Biochemist: The target is the RNA-binding S4 domain-containing protein from the FCB group.
Target sequence: MMRLDLYLKRCCLTKQRSEAKRACDNGIVEVDGQTAKAGRPVKVGQRLSISFLDQYLEVEITGLPMRNVSKTDARTYYEILRDDEREATDF
Starting nanobody, numbered straight along the chain: QVQLVESGGGLAKPGGSLRLSCVATGTSYSMDDVGWYRQAPGKDRELVAEITESGKANYADSVKGRFTISRDDAKNAVYLQMSDLKSEDTAVYYCNIGFNKRIGYILLGLHYWGQGTRVTVSS

Co-folded model of the target and the binder:
């Protein structure tokens, strides 16, 4: 089991672990459709999304980097499912 | 959405040359680090060459002096010039292009994979 913020950092999706924690604290990160805090355990097969206004990213977790890995290897631990601008819905 | 289109693969004889191209479309983001990987039958995918956002290139030992990676940021393109090809260079070659994406105040580094282009080197 790996913390969400550590996963984001080790996969080089965020530059720093504090950036990953800030994203989770701001409520813009979901795991399998549910808002997730930085300490949320993640596992292979889950879908992680990051969204703010009209920006949206969704990835599938394909592996867990159990230690620091090179930037080259970090790219193998997720698959991008969707990366687009999402139209804001009316309130 | 980002789409990567690879081209330039095919058949070559030992000592020959090929030039691989990979062009990204569907994004206004700038490229971060970019590279080429390859996977031969029965082997793990390996890094062949990468070139950083600052222009620094790194190569696998097996291709140093024979392959040259380059990038064209205006076209969102990356290239691999392959020279002095050997049978052990036979593999499917995948481009990997990173993009910087900002969502809110968070800067993300997103890496996309191409579908692969086959290179076969045989006498």
């Amino acid at each position: 089991m790996m913390r969400l913020d550590l996963y984001l950092k080790r996969c080089c999706l965020t530059k720093q672990r504090s950036e990953a924690k800030r994203a989770c604290d701001n409520g813009i990160v979901e795991v399998d459709g549910q808002t997730a805090k930085a300490g949320r355990p993640v596992k292979v097969g889950q879908r992680l999304s990051i969204s703010f206004l009209d920006q949206y990213l969704e990835v599938e977790i394909t592996g867990l980097p159990m230690r620091n890995v090179s930037k080259t290897d970090a790219r193998t631990y997720y698959e991008i499912l969707r990366d687009d601008e999402r139209e804001a819905t009316d309130f | 959405q980002v789409q990567l289109v690879e081209s330039g693969g095919g058949l070559a004889k030992p000592g020959g040359s090929l030039r691989l191209s990979c062009v990204a479309t569907g994004t206004s983001y700038s490229m971060d680090d970019v590279g080429w990987y390859r996977q031969a039958p029965g082997k793990d995918r390996e890094l062949v060459a990468e070139i950083t956002e600052s222009g620094k290139a790194n190569y696998a030992d097996s291709v140093k002096g024979r392959f040259t990676i380059s990038r064209d940021d205006a076209k969102n393109a990356v290239y691999l010039q392959m020279s002095d090809l050997k049978s052990e260079d036979t593999a499917v070659y995948y481009c990997n292009i990173g993009f910087n994406k900002r969502i809110g105040y968070i800067l993300l580094g997103l890496h996309y994979w191409g579908q692969g282009t086959r290179v076969t080197v045989s006498s």
Every structure and every binding outcome we discuss is computed, read from predicted complexes and how well their interfaces score, and nothing here has been measured.
Step 1 makes two mutations together: Tyr29 to Arg in CDR1 and Gly109 to Glu in CDR3. What do the old residues do, and what follows?

Structural biologist: In the starting model, Tyr29 only grazes the target's Gln55 and Asp83, while Gly109 shares a backbone-to-backbone hydrogen bond with the target's Leu13. The pair is predicted to strengthen binding by a large margin, so both mutations enter the incumbent. Arg29 now forms a salt bridge with Asp83, a sensible match of opposite charges. Glu109 has only light contact with Cys12, Leu13, Arg75 and Tyr78, and the binder's Trp113 gains contact with Arg75 and Thr76. The mutations arrive together, so the gain can't be assigned to either one.

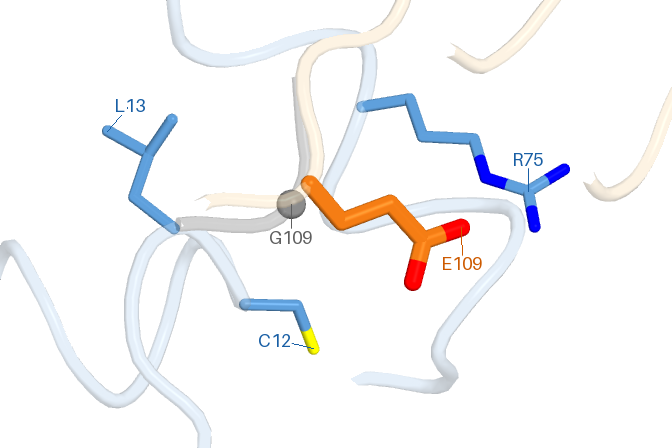
Close-up of Gly109 to Glu, with the old side chain in gray, the new one in orange and the target's Cys12, Leu13 and Arg75 in blue. In every panel, a dashed line is a polar contact in that particular model; a bond that most other predictions lack is treated as absent in the text.

Biochemist: Step 2 is His111 to Gln, in CDR3. What does the histidine contribute, and does glutamine replace it?

Structural biologist: His111 lies against the target's Arg75 and hydrogen-bonds to it, while its backbone bonds to Tyr78. By the score, the glutamine version is far inferior, and the incumbent stands. Gln111 loses all of those contacts and rests on Lys71 instead. The disturbance spreads: the binder's Tyr37 and Leu47 lose their listed contacts with Thr72, and Arg29 turns up beside Glu85. Glutamine is polar but lacks histidine's aromatic ring, which probably leaves it a poorer partner for Arg75.

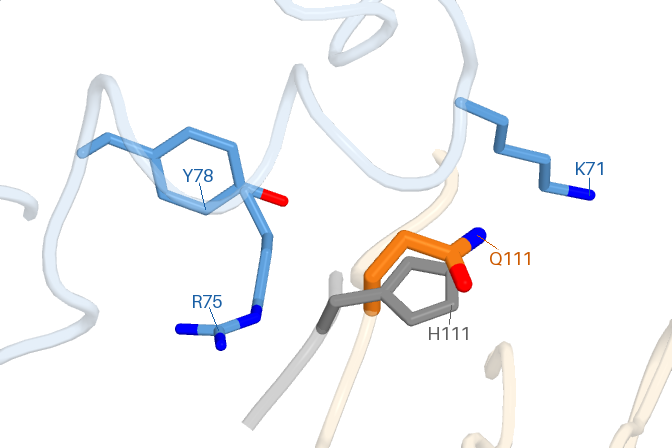
Close-up of His111 to Gln, with the target's Lys71, Arg75 and Tyr78.

Biochemist: Step 3 pairs two CDR3 mutations, Tyr105 to Gln and Leu108 to Val. What is at stake there?

Structural biologist: Tyr105 covers the target's Arg22, Ala23 and Asn26, with hydrogen bonds to Asn26 and to the backbone of Arg22. Leu108 sits on Ile50, in a strand. For all that, predicted binding is essentially unchanged, and the pair is not carried forward. Gln105 keeps only a slight touch on Arg22, and Val108 moves its contact to Leu13. The tyrosine's contacts may add little, or one mutation may offset the other; a joint test can't say which.

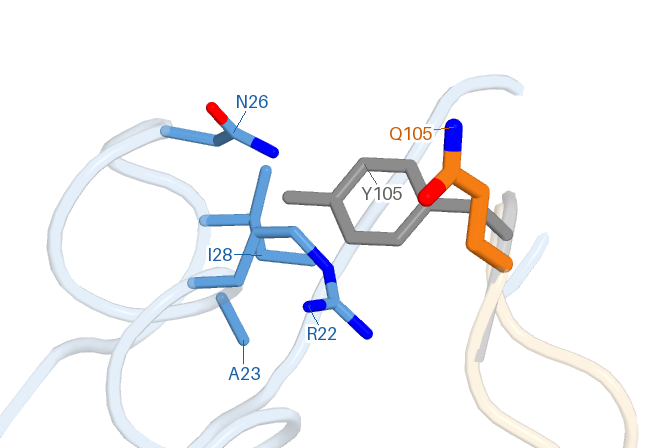
Close-up of Tyr105 to Gln, with the target's Arg22, Ala23, Asn26 and Ile28.

Biochemist: Step 4 also changes two places: Asp33 to Trp in CDR1 and Lys101 to Val in CDR3. Both old residues are charged. What are they paired with?

Structural biologist: Asp33 has a salt bridge with the target's Lys71. Lys101 has one with Asp83, plus hydrogen bonds to Gln55 and to the backbone of Asp84. The double mutant is predicted to weaken binding, so the incumbent keeps Asp33 and Lys101. Trp33 now rests on Arg75, and Val101 has no lasting contact with the target. Two uncharged side chains have replaced two charged ones that faced opposite charges, which likely costs something, though the share of each is unknown.

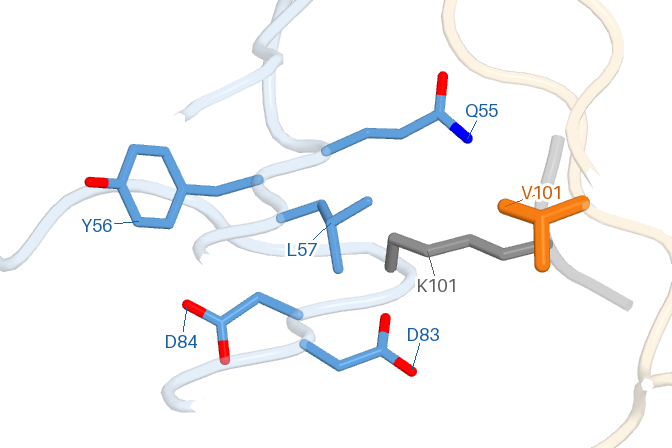
Close-up of Lys101 to Val, with the target's Gln55, Tyr56, Leu57, Asp83 and Asp84.

Biochemist: Step 5 is a subtle one, Leu110 to Ile in CDR3. The two side chains have the same atoms in a different arrangement. Does the target notice?

Structural biologist: Leu110 fills a greasy spot between the target's Leu57 and Ile80, both in strands. Isoleucine there is far inferior by the score, and the mutation is dropped. Ile110 still meets Leu57 but no longer Ile80. Elsewhere, Tyr37 and Leu47 lose their contacts with Thr72, and Leu108 comes off Ile50. As greasiness hardly changes, the likelier problem is shape.

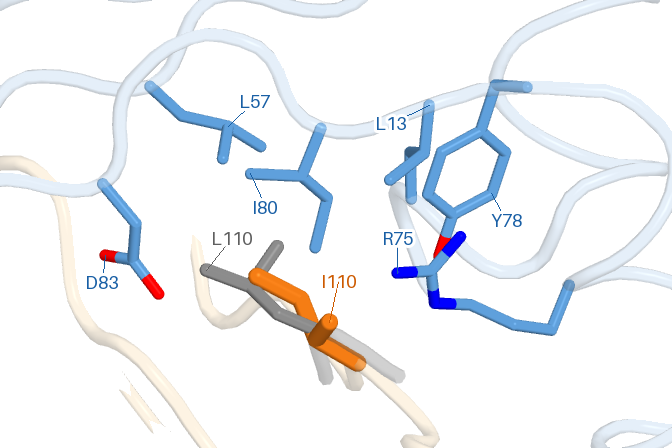
Close-up of Leu110 to Ile, with the target's Leu13, Leu57, Arg75, Tyr78, Ile80 and Asp83.

Biochemist: Step 6 is Asn96 to Thr, at the start of CDR3. Is that residue even at the interface?

Structural biologist: Only at its margin, where Asn96 brushes the target's Arg75. Threonine is nonetheless predicted to weaken binding, and Asn96 stays. Thr96 has the same faint contact with Arg75, and the binder's Gln1 even picks up a hydrogen bond to Asp84. The listed contacts don't explain the loss.

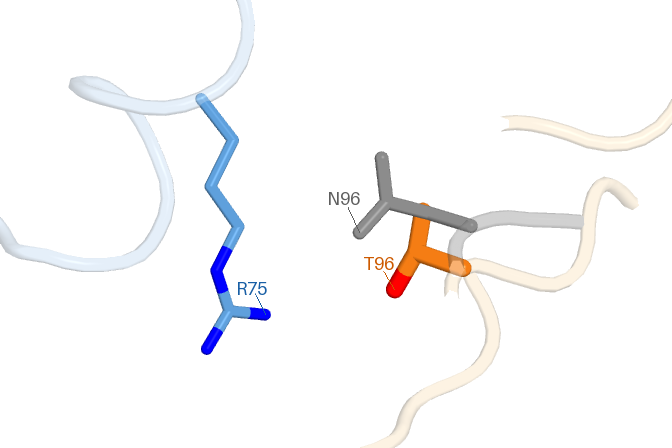
Close-up of Asn96 to Thr, with the target's Arg75.

Biochemist: Step 7 is Tyr112 to His, late in CDR3. What does the tyrosine hold?

Structural biologist: It lies over the target's Ile80 and Asp83 and hydrogen-bonds to Asp83. Histidine is superior by the score, so His112 joins the incumbent. Its own contacts are the same in kind: Ile80, Asp83 and the hydrogen bond. One contact is new, between Gln1 and the target's Arg82. Histidine is smaller than tyrosine and can carry a positive charge, which may suit a place next to an aspartate.

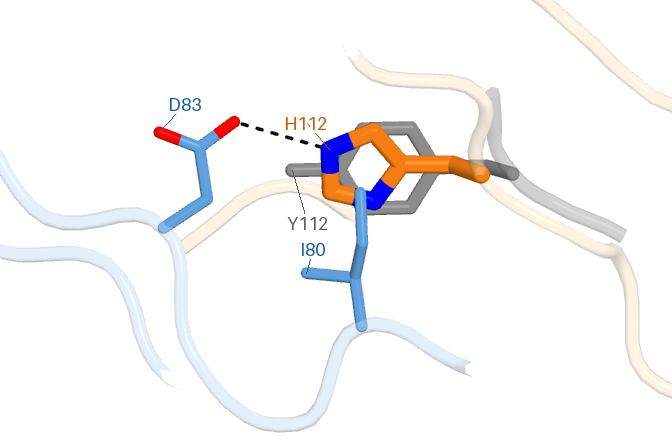
Close-up of Tyr112 to His, with the target's Ile80 and Asp83.

Biochemist: Step 8 is Arg102 to Leu, in CDR3, which trades a charged side chain for a greasy one. What does the arginine reach?

Structural biologist: Very little: a passing touch on the target's Gln55. The leucine version is predicted to strengthen binding, and Leu102 is carried forward. Yet Leu102 has the same passing touch, and Gln1 loses its contact with Arg82. Nothing in the contacts accounts for the gain, so I would leave the cause open.

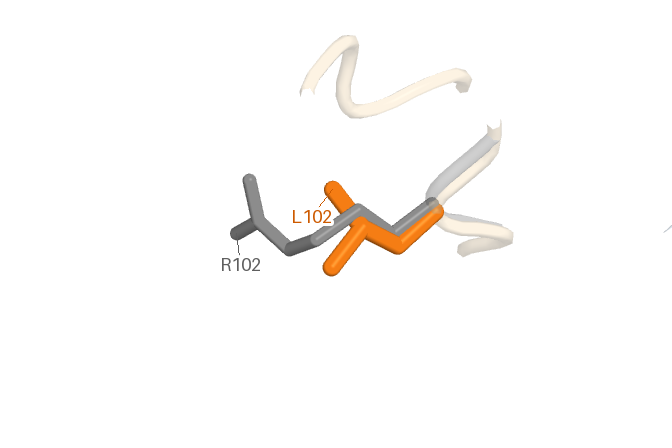
Close-up of Arg102 to Leu, where no target residue is close enough to be drawn.

Biochemist: Step 9 is Ile103 to Leu, again in CDR3 and again between near twins. What surrounds Ile103?

Structural biologist: It is set among the target's Ile50, Ser51, Phe52 and Gln55, a mostly strand-built surface. Leucine is inferior by the score, and the incumbent keeps Ile103. Leu103 retains Ile50, Phe52 and Gln55 but loses Ser51. Nearby, Lys101 gives up its contacts with the side chains of Gln55 and Tyr56. The two residues are equally greasy, so a difference in shape is the plausible reason.

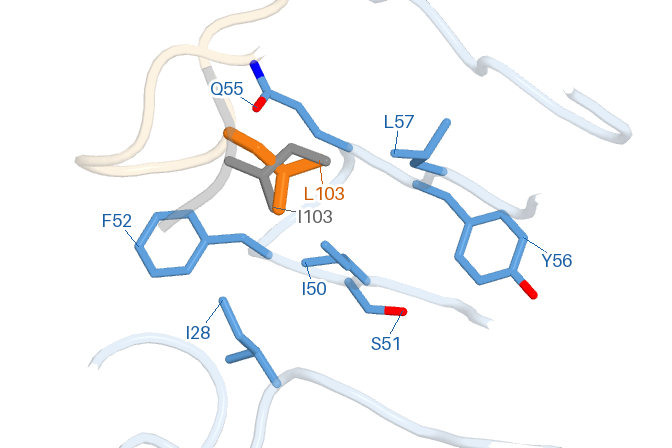
Close-up of Ile103 to Leu, with the target's Ile28, Ile50, Ser51, Phe52, Gln55, Tyr56 and Leu57.

Biochemist: Step 10 combines Gly104 to Arg with His111 to Gln, both in CDR3. The second is familiar from step 2. What does Gly104 touch?

Structural biologist: Gly104 makes slight contact with the target's Ile28 and Phe52, and His111 has its usual contacts with Arg75 and Tyr78. Together the mutations are predicted to weaken binding severely, and neither is kept. Arg104 does gain contacts, lying against Ile28 and Phe52 and hydrogen-bonding to the backbone of Asn26. Gln111 again swaps Arg75 and Tyr78 for Lys71. As that change alone is heavily penalized in step 2, it probably accounts for much of the loss here. Arg104 itself remains unjudged.

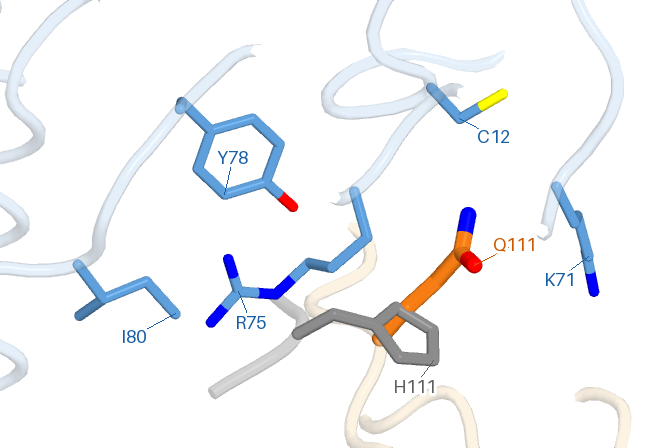
Close-up of His111 to Gln, with the target's Cys12, Lys71, Arg75, Tyr78 and Ile80.

Biochemist: Step 11 pairs Arg29 to Lys in CDR1 with Gly104 to Tyr in CDR3. Lysine keeps the positive charge, and tyrosine adds a large surface. How does that balance out?

Structural biologist: The incumbent has Arg29 in its salt bridge with Asp83 and Gly104 just grazing Ile28 and Phe52. The double mutant is inferior by the score, so both residues stay as they are. Tyr104 reaches Arg22, Ala23, Asn26, Ile28 and Phe52, with a hydrogen bond to Asn26. Lys29, however, has no lasting partner on the target, and Ile103 loses Phe52. New contacts at 104 evidently don't rescue the pair, but this step can't tell which mutation does the harm.

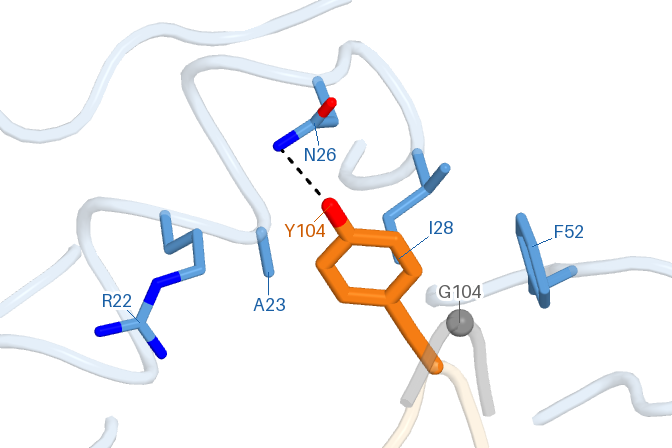
Close-up of Gly104 to Tyr, with the target's Arg22, Ala23, Asn26, Ile28 and Phe52.

Biochemist: Step 12 changes Leu102 to Ala and Ile106 to Phe, both in CDR3. One side chain shrinks and the other grows. What are they next to?

Structural biologist: Leu102 has its faint touch on Gln55, while Ile106 rests on the target's helical Glu19 and Arg22. The predicted loss is large, and the incumbent is unchanged. Ala102 touches Gln55 just as faintly. Phe106 keeps Glu19 but trades Arg22 for Ala23, and the binder's Val2 comes away from Asp83. Those shifts look modest beside so large a loss, and the blame can't be divided between the two.

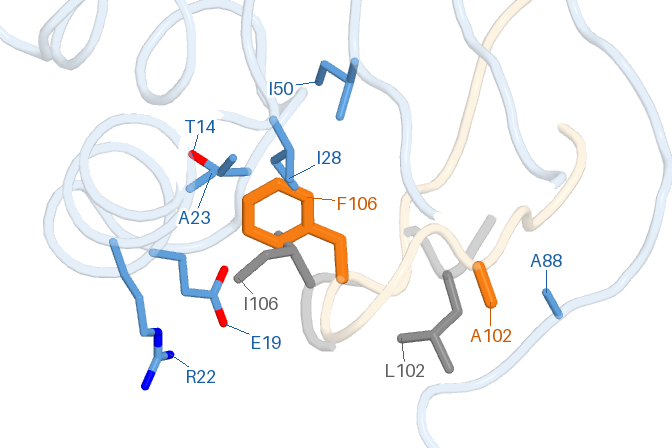
Close-up of Ile106 to Phe and Leu102 to Ala, with the target's Thr14, Glu19, Arg22, Ala23, Ile28, Ile50 and Ala88.

Biochemist: Step 13 takes Arg29 to Lys by itself, which separates it from Tyr104. Is a positive charge enough at that position?

Structural biologist: Arg29 has its salt bridge with Asp83 to lose. Lysine alone is predicted to weaken binding, and Arg29 stays. Lys29 again finds no steady partner, although Lys101 gains contact with Asp83's side chain. Charge by itself seems insufficient; arginine's larger charged group may hold the aspartate better.

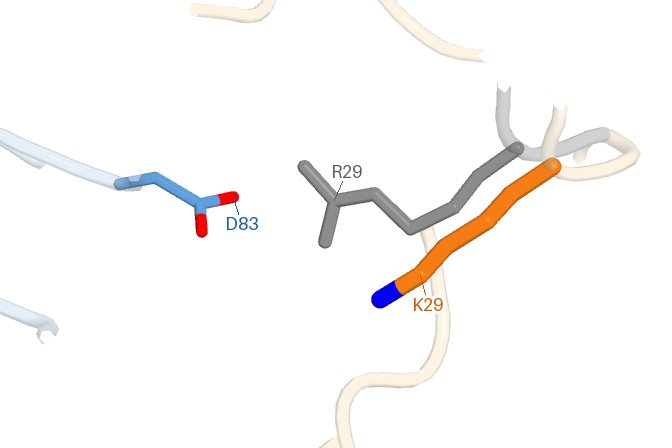
Close-up of Arg29 to Lys, with the target's Asp83.

Biochemist: Step 14 is His112 to Tyr, which restores the starting residue, now with Leu102 in the background. Does the earlier preference hold?

Structural biologist: His112 covers Ile80 and Asp83 and hydrogen-bonds to Asp83. Going back to tyrosine is inferior by the score, so His112 remains. Tyr112 has the same listed contacts, but Lys101 leaves Gln55 and Tyr56 for Leu57. The result agrees with step 7, and the same tentative reason fits: a smaller ring that can carry positive charge beside an acid.

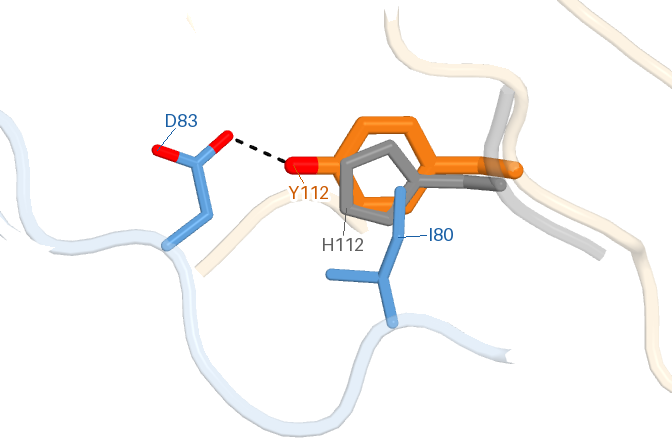
Close-up of His112 to Tyr, with the target's Ile80 and Asp83.

Biochemist: Step 15 is Lys101 to Arg, in CDR3. Here too the charge is kept. What does the lysine manage that arginine might not?

Structural biologist: Lys101 is busy: a salt bridge with Asp83, hydrogen bonds to Gln55 and the backbone of Asp84, and contact with Gln55 and Tyr56. Arginine is predicted to weaken binding drastically, and Lys101 is retained. The model doesn't settle on a trustworthy placement for the mutant, so its contacts can't be compared. Perhaps the bulkier arginine doesn't fit a spot so closely used, but that is a guess.

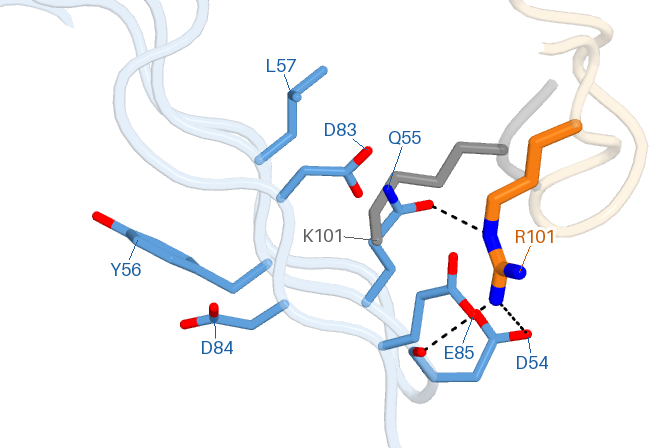
Close-up of Lys101 to Arg, with the target's Asp54, Gln55, Tyr56, Leu57, Asp83, Asp84 and Glu85.

Biochemist: Step 16 is Asp33 to Leu, in CDR1, this time without a change at 101. What does the aspartate face?

Structural biologist: Two positive residues on a target helix, Lys71 and Arg75, with a salt bridge to each. Leucine is far inferior by the score, and Asp33 stays. Leu33 still lies against Arg75, but both salt bridges are gone. A greasy side chain can't answer those charges, which is the likely reason.

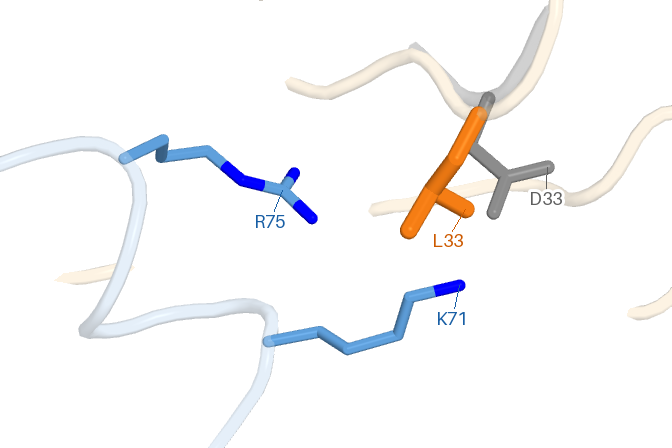
Close-up of Asp33 to Leu, with the target's Lys71 and Arg75.

Biochemist: Step 17 is His111 to Gly, in CDR3, which removes the side chain altogether. How much of that residue's role belongs to its backbone?

Structural biologist: The backbone supplies the hydrogen bond to Tyr78; the side chain supplies the contact and hydrogen bond with Arg75. Glycine is predicted to weaken binding greatly, so His111 is kept. Gly111 preserves the Tyr78 bond and loses Arg75. Asn96 moves onto Arg75, while Asp33 and Glu50 lose their salt bridges with it. The backbone bond is evidently not enough, and the missing ring is a probable cause.

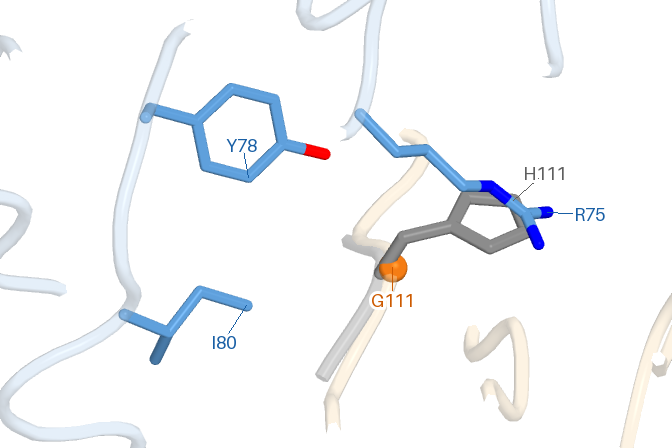
Close-up of His111 to Gly, with the target's Arg75, Tyr78 and Ile80.

Biochemist: Which design is best overall, then?

Structural biologist: It is the incumbent from step 8, with Arg29, Leu102, Glu109 and His112. It is predicted to bind far more strongly than the start.
Final sequence: QVQLVESGGGLAKPGGSLRLSCVATGTSRSMDDVGWYRQAPGKDRELVAEITESGKANYADSVKGRFTISRDDAKNAVYLQMSDLKSEDTAVYYCNIGFNKLIGYILLELHHWGQGTRVTVSS

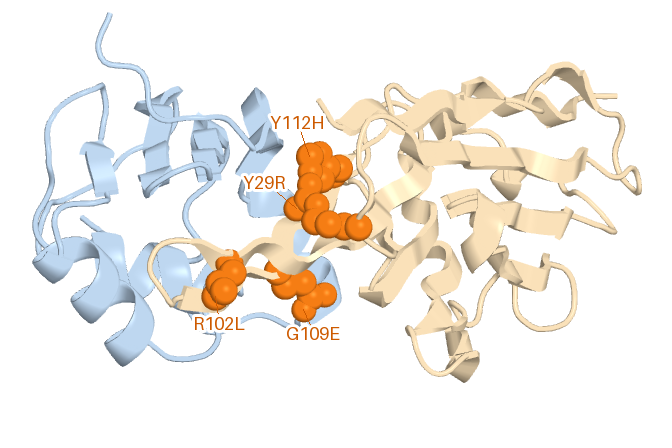
The whole final complex, with the target in pale blue, the binder in pale orange and the side chains that differ from the start as orange spheres.

Biochemist: What does this target want from a binder?

Structural biologist: The predictions favor matching its charges. Asp33 answers the basic patch of Lys71 and Arg75, and should stay acidic. On the acidic edge around Asp83, position 29 favors arginine over lysine, while 101 favors lysine over arginine, so the right charge alone isn't enough. His112 is preferred to tyrosine there, in both directions of the swap.

His111 needs its own side chain against Arg75, since both glutamine and glycine are heavily penalized. The greasy positions are just as particular: Ile103 over leucine among Ile50, Phe52 and Gln55, and Leu110 over isoleucine at Leu57 and Ile80. Avoid treating such look-alikes as interchangeable.

Some lessons stay open. Leu102 beats arginine and Asn96 beats threonine without a visible reason. Glu109 was tested only alongside Arg29, and the replacements at 104 and 106 only in losing pairs. Tyr105 and Leu108 tolerate a joint change. Extra contacts, as with Tyr104, are no guarantee of a better predicted binder.